The target is a DUF5105 domain-containing protein from the bacterium Kineothrix; DUF marks a domain of unknown function. The binder is a 91-residue minibinder built from helices joined by loops. Structures and outcomes alike are computed, inferred from how a prediction model judges each interface, and nothing here has been measured.

Target sequence: MIKYGKTLAICLAVLLMAGCGGPPAEKIEKARSVYSELVNRHNEVIEVYADVEDNSLDGELDGMAEKINLIGQQDVEQMSEEELDATIEELQANIAMYDGLLESIGQMRGIEPADNASSISVTIRNNTGVDLQEVYLYRASEESEKVNLAEDIGGLGGFGVLSIVNIYMTGEETVWHLEALDTGGKIIESADIGFDGYQNKEVTINMEYSFDSMEGWIELE

Starting binder sequence: GPKKKYKGEEELSDEELDEVMADIGDDVRGMSRLEAIAYSLAFIKEYFEDAPLEEVKRYVEKIAEKFEAVGAGSMASVLRMVIRRLEEEAQ

Computed backbone of the complex, before any changes:
Amino acid sequence: MIKYGKTLAICLAVLLMAGCGGPPAEKIEKARSVYSELVNRHNEVIEVYADVEDNSLDGELDGMAEKINLIGQQDVEQMSEEELDATIEELQANIAMYDGLLESIGQMRGIEPADNASSISVTIRNNTGVDLQEVYLYRASEESEKVNLAEDIGGLGGFGVLSIVNIYMTGEETVWHLEALDTGGKIIESADIGFDGYQNKEVTINMEYSFDSMEGWIELE
Amino acid sequence: GPKKKYKGEEELSDEELDEVMADIGDDVRGMSRLEAIAYSLAFIKEYFEDAPLEEVKRYVEKIAEKFEAVGAGSMASVLRMVIRRLEEEAQ
Repeated sequence: MIKYGKTLAICLAVLLMAGCGGPPAEKIEKARSVYSELVNRHNEVIEVYADVEDNSLDGELDGMAEKINLIGQQDVEQMSEEELDATIEELQANIAMYDGLLESIGQMRGIEPADNASSISVTIRNNTGVDLQEVYLYRASEESEKVNLAEDIGGLGGFGVLSIVNIYMTGEETVWHLEALDTGGKIIESADIGFDGYQNKEVTINMEYSFDSMEGWIELE
Repeated sequence: GPKKKYKGEEELSDEELDEVMADIGDDVRGMSRLEAIAYSLAFIKEYFEDAPLEEVKRYVEKIAEKFEAVGAGSMASVLRMVIRRLEEEAQ
């Protein structure tokens, strides 16, 4: 059983600020997007790595997490355009390193990616106002893979957000099921989500609820 | 905004408090916590208008308790912050 449990609370530290003589706003947005992708890739690697018995990557993952945090502390609005370009290239290089780590971890587990596999970066937002004890997102065909995403954080409060770095799909299975239960075990959300058309994109699943009807639903953005 | 106003002639019934709870909860859907606090404060001020502060605080606490009873502790926390904001404004 792998014991690397040092999940980073990596905040997106690149803030958009208006300033004379700074880089174009488009490039600042690109840097923010690429940084978010890097954070997502890190969390994906940590999640996959947790299931292997090999501890050989612990040190490398710690070093990469420290690098991500240092990059996130940089003030991109005070950079020249050339410095920002270099930062974006560094972020992209780190993403490529994580892709290599995913492949290596797959080899440790004896798992190889399917030919038609794709990924979706998912954020689950609790817009219900209800405190959720359990949150699940799993392939509709694979209920046995059900895992409480809120377990390690003790639940998902009424304004809380979960970031799920990547979910993997083959081209044949694009329907997933979302389920959320309150602290008393009452189902607040239960819905099939079709991810067809979202391959290699980012999606936010907004969990909604009406206190008048006492019914939940979801909205994708 | 509130659909009705507090009349002040009789105690609000449990049903009336449930209606206010549902109105607030549904109106703040999708807001951040800070937005929900600001909205709820404005909602409460409009609903209760000129009612005495201690009476308003009592009812808002009852609404917070109703949110807790339905598993919405985060909304109860929002309403308790509204109480704090009302107290600060009265100083």

The target site is made mostly of loops, with short stretches of strand. Two exposed aromatic residues, F159 and F211, offer greasy surface. Around them lie acidic residues, D131, D182, E208 and D212, and small or polar ones such as G129, G158, T183 and S210. The starting binder lays helix 1 and the end of helix 3 against F211, while helix 2 and the start of helix 4 cover F159. The loop between helices 3 and 4 runs past D131. This starting design is the first baseline.

## Candidate 1: position 26

The substitution is D to Y at position 26, on helix 1. The predicted effect is negative. In the baseline, the D26 side chain hydrogen-bonds to the target's S210 and to the backbone of F211 and D212, and it also touches S210 and F211. Y26 is not placed with confidence, so its contacts cannot be read. Tyrosine is larger and lacks the carboxylate, which probably costs the compact polar network. The baseline stays as it was.

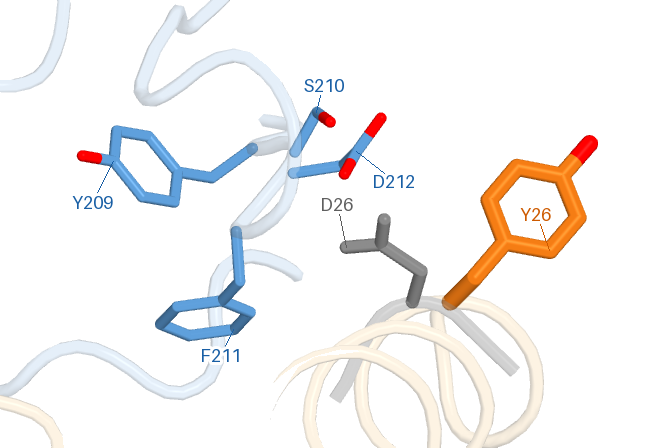
Close-up of D to Y at position 26, with the old side chain in gray, the new one in orange and target residues Y209, S210, F211 and D212 in blue. Here and below, any dashes link polar atoms that lie close in one sampled model; the text counts only contacts that most of the models share.

## Candidate 2: positions 25, 26 and 67

Three substitutions come together: G to L at position 25, D to Y at position 26 and F to K at position 67. This is a poorer predicted binder than the baseline. G25, on helix 1, only grazes F211, and F67, on helix 3, rests against the same ring. None of the new side chains has a dependable position. Swapping an aromatic for a charged lysine beside F211 likely gives up greasy contact, but the three effects cannot be separated. The baseline is unchanged.

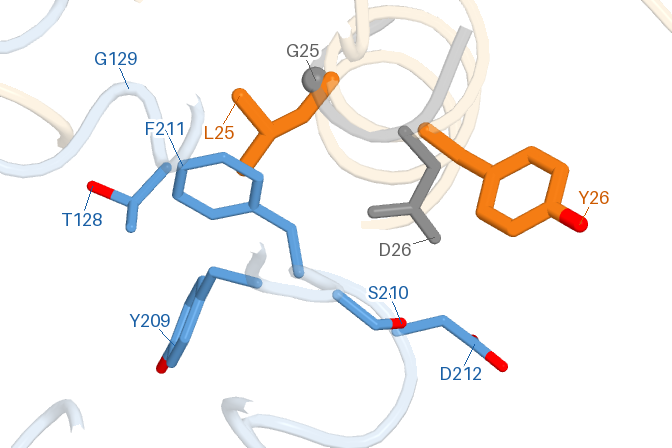
Close-up of G to L at position 25 and D to Y at position 26, laid onto the earlier design's pose, with target residues T128, G129, Y209, S210, F211 and D212.

## Candidate 3: positions 25, 26 and 29

Here G becomes M at position 25, D becomes E at position 26 and R becomes I at position 29. The candidate underperforms the baseline in silico. R29, in the loop after helix 1, forms a salt bridge with the target's E208 and touches W217. Isoleucine has no charge to offer E208, a likely loss. Glutamate keeps the charge of D26 but is longer, and again no new side chain is confidently placed. The blame cannot be divided, and the baseline is kept.

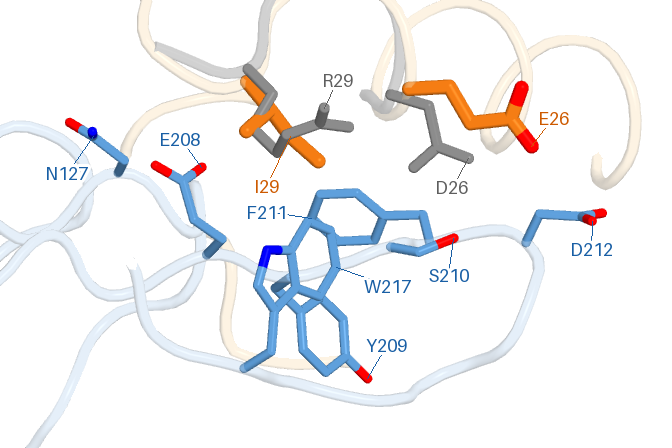
Close-up of D to E at position 26 and R to I at position 29, laid onto the earlier design's pose, with target residues N127, E208, Y209, S210, F211, D212 and W217.

## Candidate 4: position 34

The single substitution is L to E at position 34, on helix 2. It is predicted to bind more tightly than the baseline. Neither the leucine nor the glutamate makes a lasting contact with the target, so the interface does not explain the gain. E34 is carried forward in the new baseline.

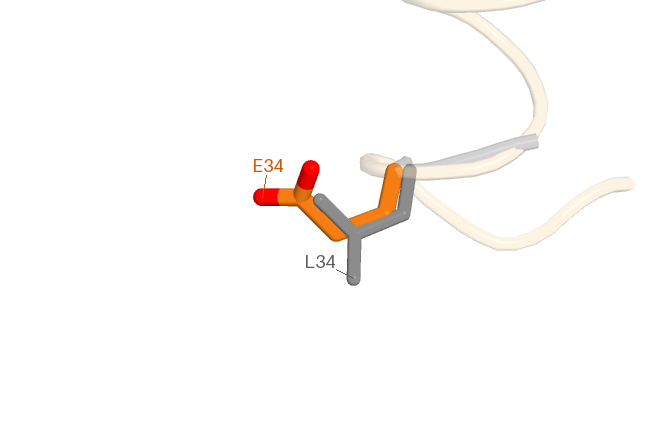
Close-up of L to E at position 34, where no target residue is close enough to be drawn.

## Candidate 5: positions 22, 33 and 67

This candidate combines A to V at position 22, R to E at position 33 and F to W at position 67. The modelled interaction gets weaker. All three positions keep their partners: V22 on helix 1 meets F211 and D212, E33 on helix 2 meets F159, and W67 meets F211. What disappears is at D26, whose side chain loses its hydrogen bonds to S210 and to the backbone of F211. That loss may account for the drop, though which substitution causes it is unknown. The baseline stands.

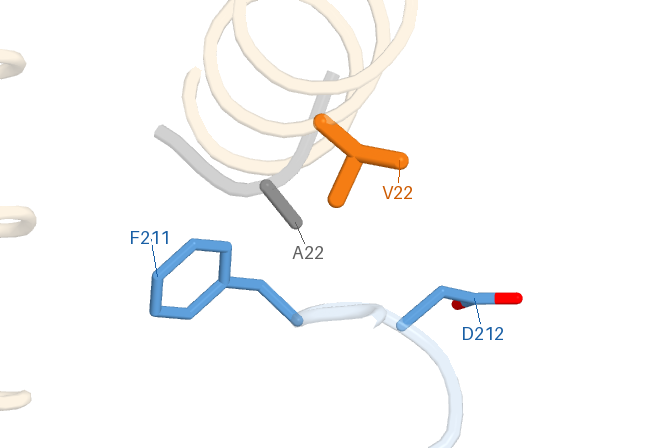
Close-up of A to V at position 22, with target residues F211 and D212.

## Candidate 6: position 22

The substitution is A to P at position 22, on helix 1. The predicted effect is neutral. Proline touches F211 and D212 just as alanine does. Both side chains are small and nonpolar, which probably explains why so little changes. The baseline keeps A22.

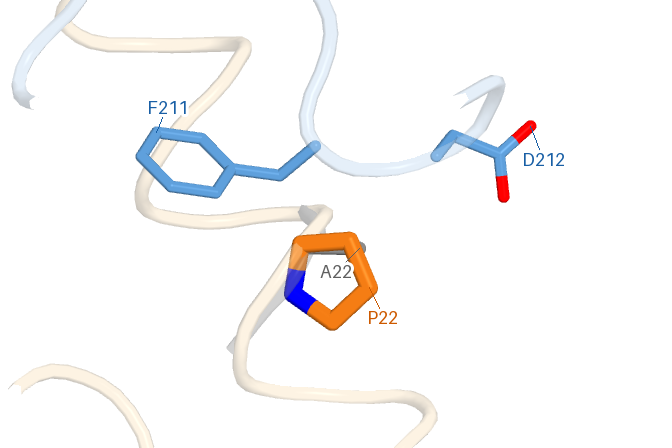
Close-up of A to P at position 22, with target residues F211 and D212.

## Candidate 7: position 56

V becomes A at position 56, on helix 3. In silico, the candidate performs about as well as the baseline. Neither side chain has a lasting contact with the target, so the result fits a position outside the interface. V56 remains in the baseline.

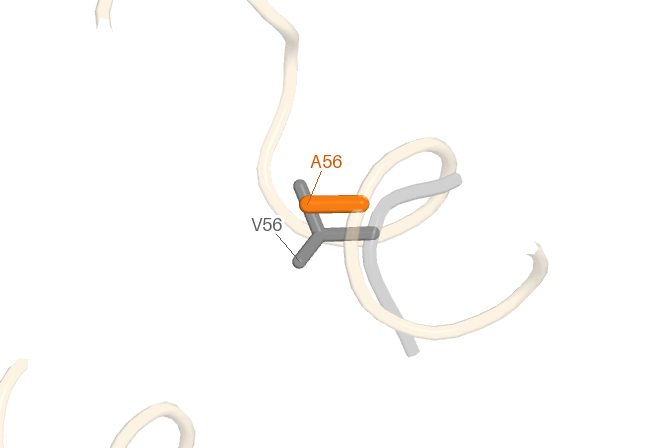
Close-up of V to A at position 56, where no target residue is close enough to be drawn.

## Candidate 8: position 74

The substitution is S to P at position 74, at the start of helix 4. It is a far poorer predicted binder. In the baseline, S74 hydrogen-bonds to D131 through both its backbone and its side chain, bonds through its side chain to the backbone of G158, and rests against F159. P74 has no reliable position. Proline has neither a hydroxyl nor a backbone N–H, so it is poorly equipped to replace those bonds. S74 stays in the baseline.

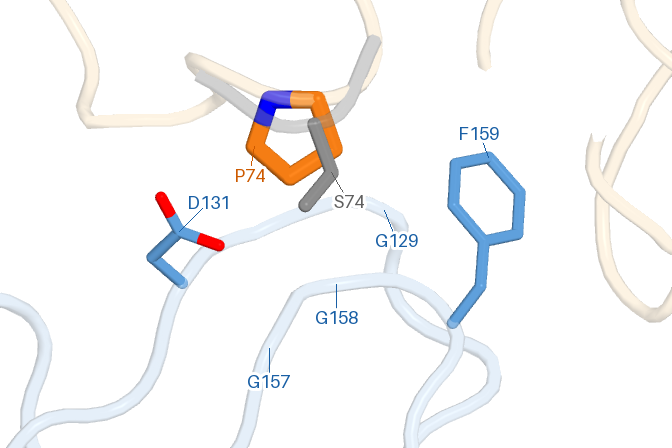
Close-up of S to P at position 74, with target residues G129, D131, G157, G158 and F159.

## Candidate 9: positions 20, 70 and 73

Three substitutions are made: V to I at position 20, V to L at position 70 and G to S at position 73. The candidate is predicted to bind more weakly than the baseline. Yet L70, on helix 3, keeps F211 and adds M214, while S73, on helix 4, keeps its backbone hydrogen bond to D131. Position 20, on helix 1, has no lasting contact before or after. The visible contacts therefore do not explain the decline. The baseline is retained.

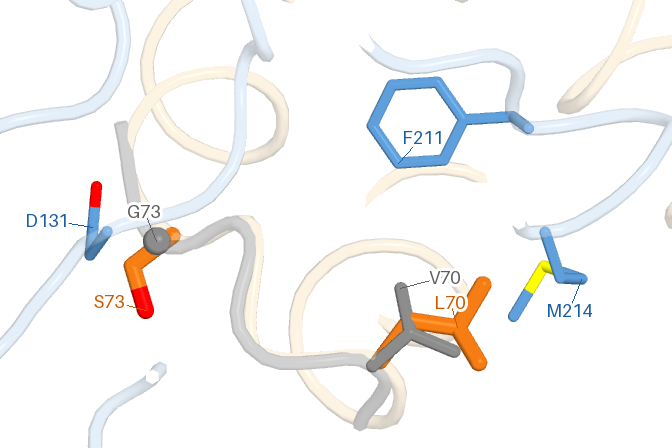
Close-up of V to L at position 70 and G to S at position 73, with target residues D131, F211 and M214.

## Candidate 10: positions 33, 71 and 75

R becomes Y at position 33, G becomes N at position 71 and M becomes H at position 75. Overall, the modelled interaction is about as strong as the baseline's. N71, in the loop before helix 4, keeps the backbone-to-backbone hydrogen bond with D131 and adds side-chain bonds to D182 and T183. Y33 still meets F159, H75 reaches F211 as well as G129, and A72 gains V130. Meanwhile D26 loses its hydrogen bonds to S210 and the backbone of F211. Gains and losses may be cancelling out. The baseline does not change.

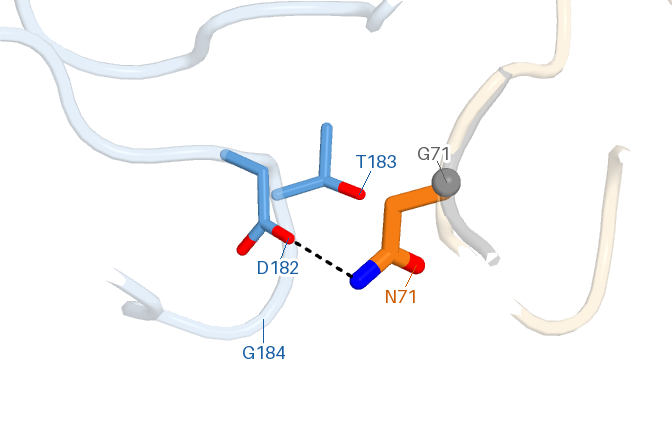
Close-up of G to N at position 71, with target residues D182, T183 and G184.

## Candidate 11: position 71

Now G to N at position 71 is made alone. It outperforms the baseline in silico by a wide margin. N71 shows the same pattern as before: the backbone bond with D131 persists, and the side chain adds hydrogen bonds to D182 and T183. Glycine has no side chain to offer these polar residues, which is the likely source of the gain. The comparison also suggests that Y33 and H75, together, held the previous candidate back. N71 joins E34 in the new baseline.

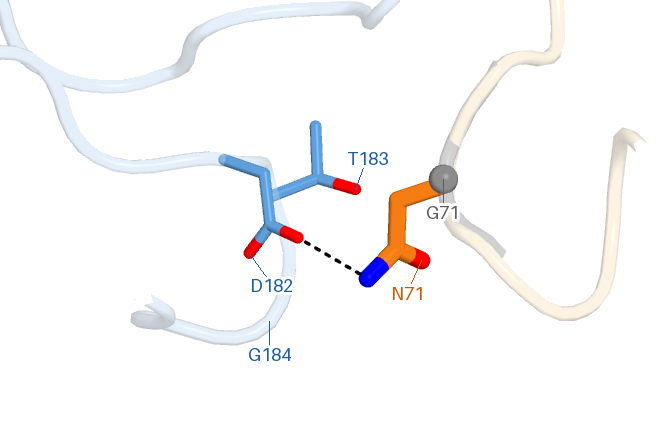
Close-up of the single substitution G to N at position 71, with target residues D182, T183 and G184.

## Candidate 12: position 29

The substitution is R to Y at position 29, in the loop after helix 1. The predicted effect is strongly negative. In this baseline, R29 pairs its charge with E208, hydrogen-bonds through its side chain to the backbone of Y209, and touches N127 and W217. Y29 keeps only contact with E208, although M75 gains F159. Tyrosine has no positive charge for E208, a probable part of the loss. The baseline keeps R29.

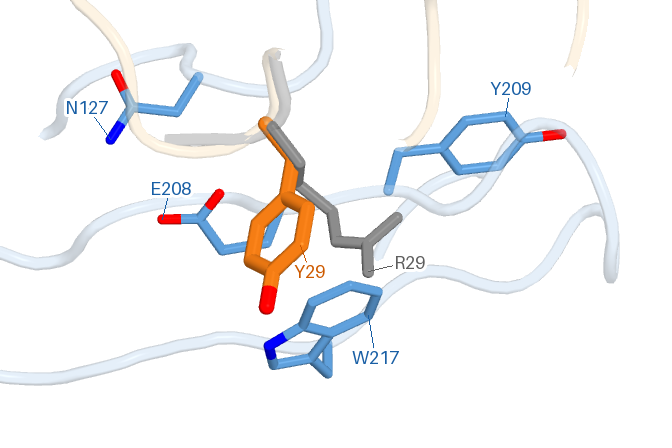
Close-up of R to Y at position 29, with the old binder laid onto the new pose and target residues N127, E208, Y209 and W217.

## Candidate 13: position 71

N becomes D at position 71. The modelled interaction gets much weaker. D71 retains the backbone bond with D131, and its side chain hydrogen-bonds to T183, including its backbone. But it also brings a negative charge close to the target's D182. Repulsion between like charges probably outweighs the hydrogen bonds. N71 stays.

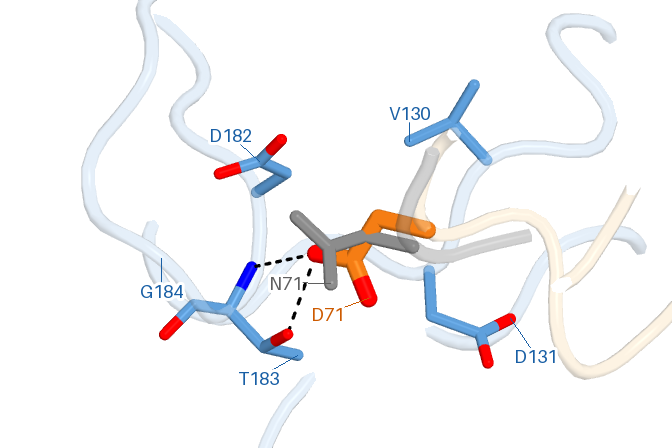
Close-up of N to D at position 71, with target residues V130, D131, D182, T183 and G184.

## Candidate 14: position 6

The substitution is Y to W at position 6, in the loop leading to helix 1. It leaves predicted binding essentially unchanged. Neither aromatic side chain has a lasting contact with the target, so there is little at the interface to alter. The baseline keeps Y6.

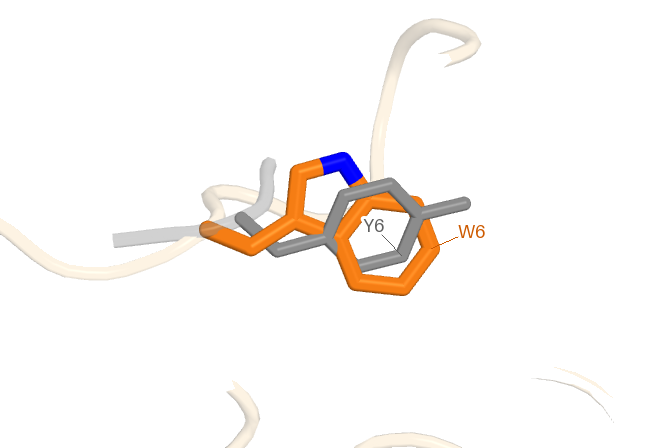
Close-up of Y to W at position 6, where no target residue is close enough to be drawn.

## Candidate 15: positions 22, 29 and 71

A becomes I at position 22, R becomes G at position 29 and N becomes K at position 71. Together they make a better predicted binder than the baseline. I22 keeps F211 and D212, and D26 regains contact with F211. G29 gives up the salt bridge with E208 and merely grazes N127. K71 loses the side-chain hydrogen bonds of N71 but keeps the D131 backbone bond and lies against D182, where its positive charge plausibly suits the acidic surface. No single substitution can be credited. All three enter the new baseline, alongside E34.

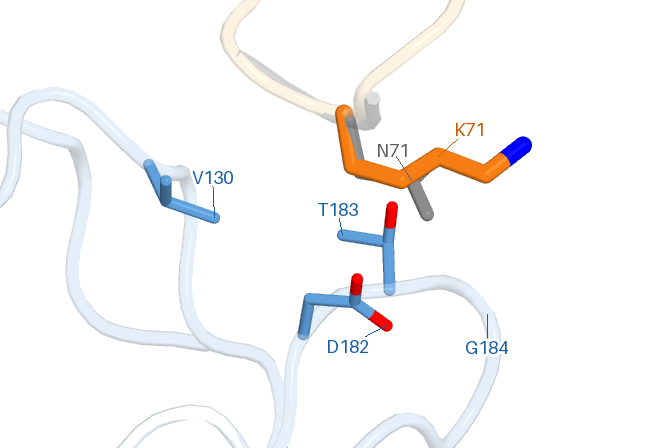
Close-up of N to K at position 71, with target residues V130, D182, T183 and G184.

## Candidate 16: position 25

The substitution is G to L at position 25, on helix 1. The candidate is predicted to bind far more weakly. G25 makes only slight contact with F211, and L25 cannot be placed with confidence. Leucine's added bulk probably does not fit where glycine sits so close to the target. The baseline keeps G25.

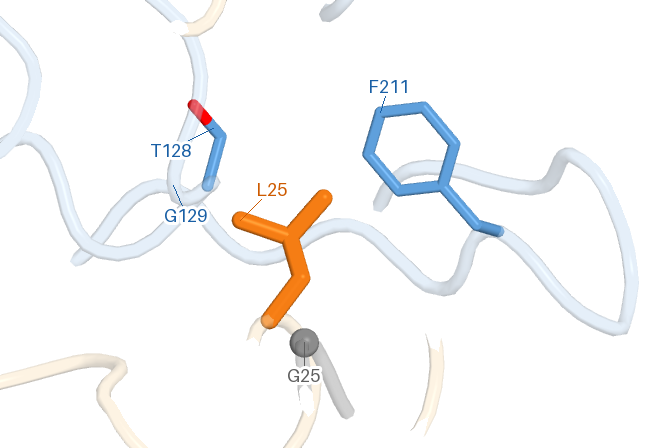
Close-up of G to L at position 25, with target residues T128, G129 and F211.

## The final design

The best design overall is the baseline from candidate 15, carrying I22, G29, E34 and K71. It is predicted to bind far more tightly than the starting design.

Final binder sequence: GPKKKYKGEEELSDEELDEVMIDIGDDVGGMSREEAIAYSLAFIKEYFEDAPLEEVKRYVEKIAEKFEAVKAGSMASVLRMVIRRLEEEAQ

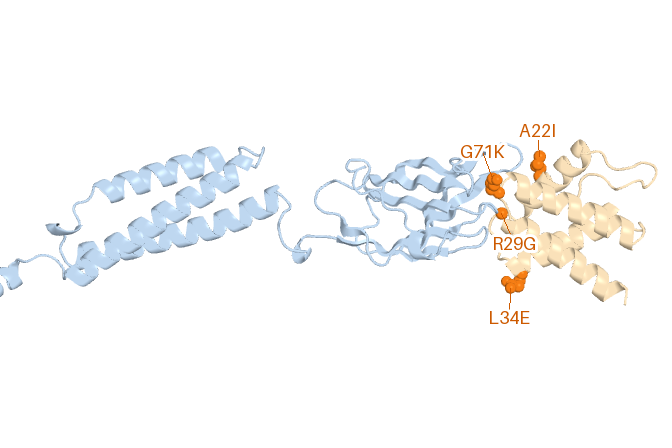
The whole final complex, with the target in pale blue, the binder in pale orange and the side chains that differ from the start as orange spheres.

## What this target wants from a binder

The predictions favor a greasy cover over the target's two aromatics. A22 or I22, F67, V70 and A72 serve F211, while A36 and V78 serve F159. At position 22, small or medium nonpolar side chains are tolerated. Replacing F67 with K or W appears only in weaker combinations, so keeping phenylalanine is the cautious choice.

Polar anchors matter as much. D26 is best kept as a compact acid facing S210 and the backbone beside it: tyrosine is worse alone, and glutamate appears only in a weaker combination. S74 should keep its hydroxyl and backbone N–H for D131 and G158, so proline is to be avoided. G25 should stay small, since leucine alone is strongly unfavorable.

Position 71 wants a side chain that suits acidic D182. Asparagine is clearly better than glycine, aspartate is much worse, and lysine does well, though only in company. Position 29 remains unsettled: tyrosine is strongly unfavorable alone, yet glycine sits in the best design. Finally, E34 helps without touching the target, a reminder that interface contacts do not explain every predicted gain.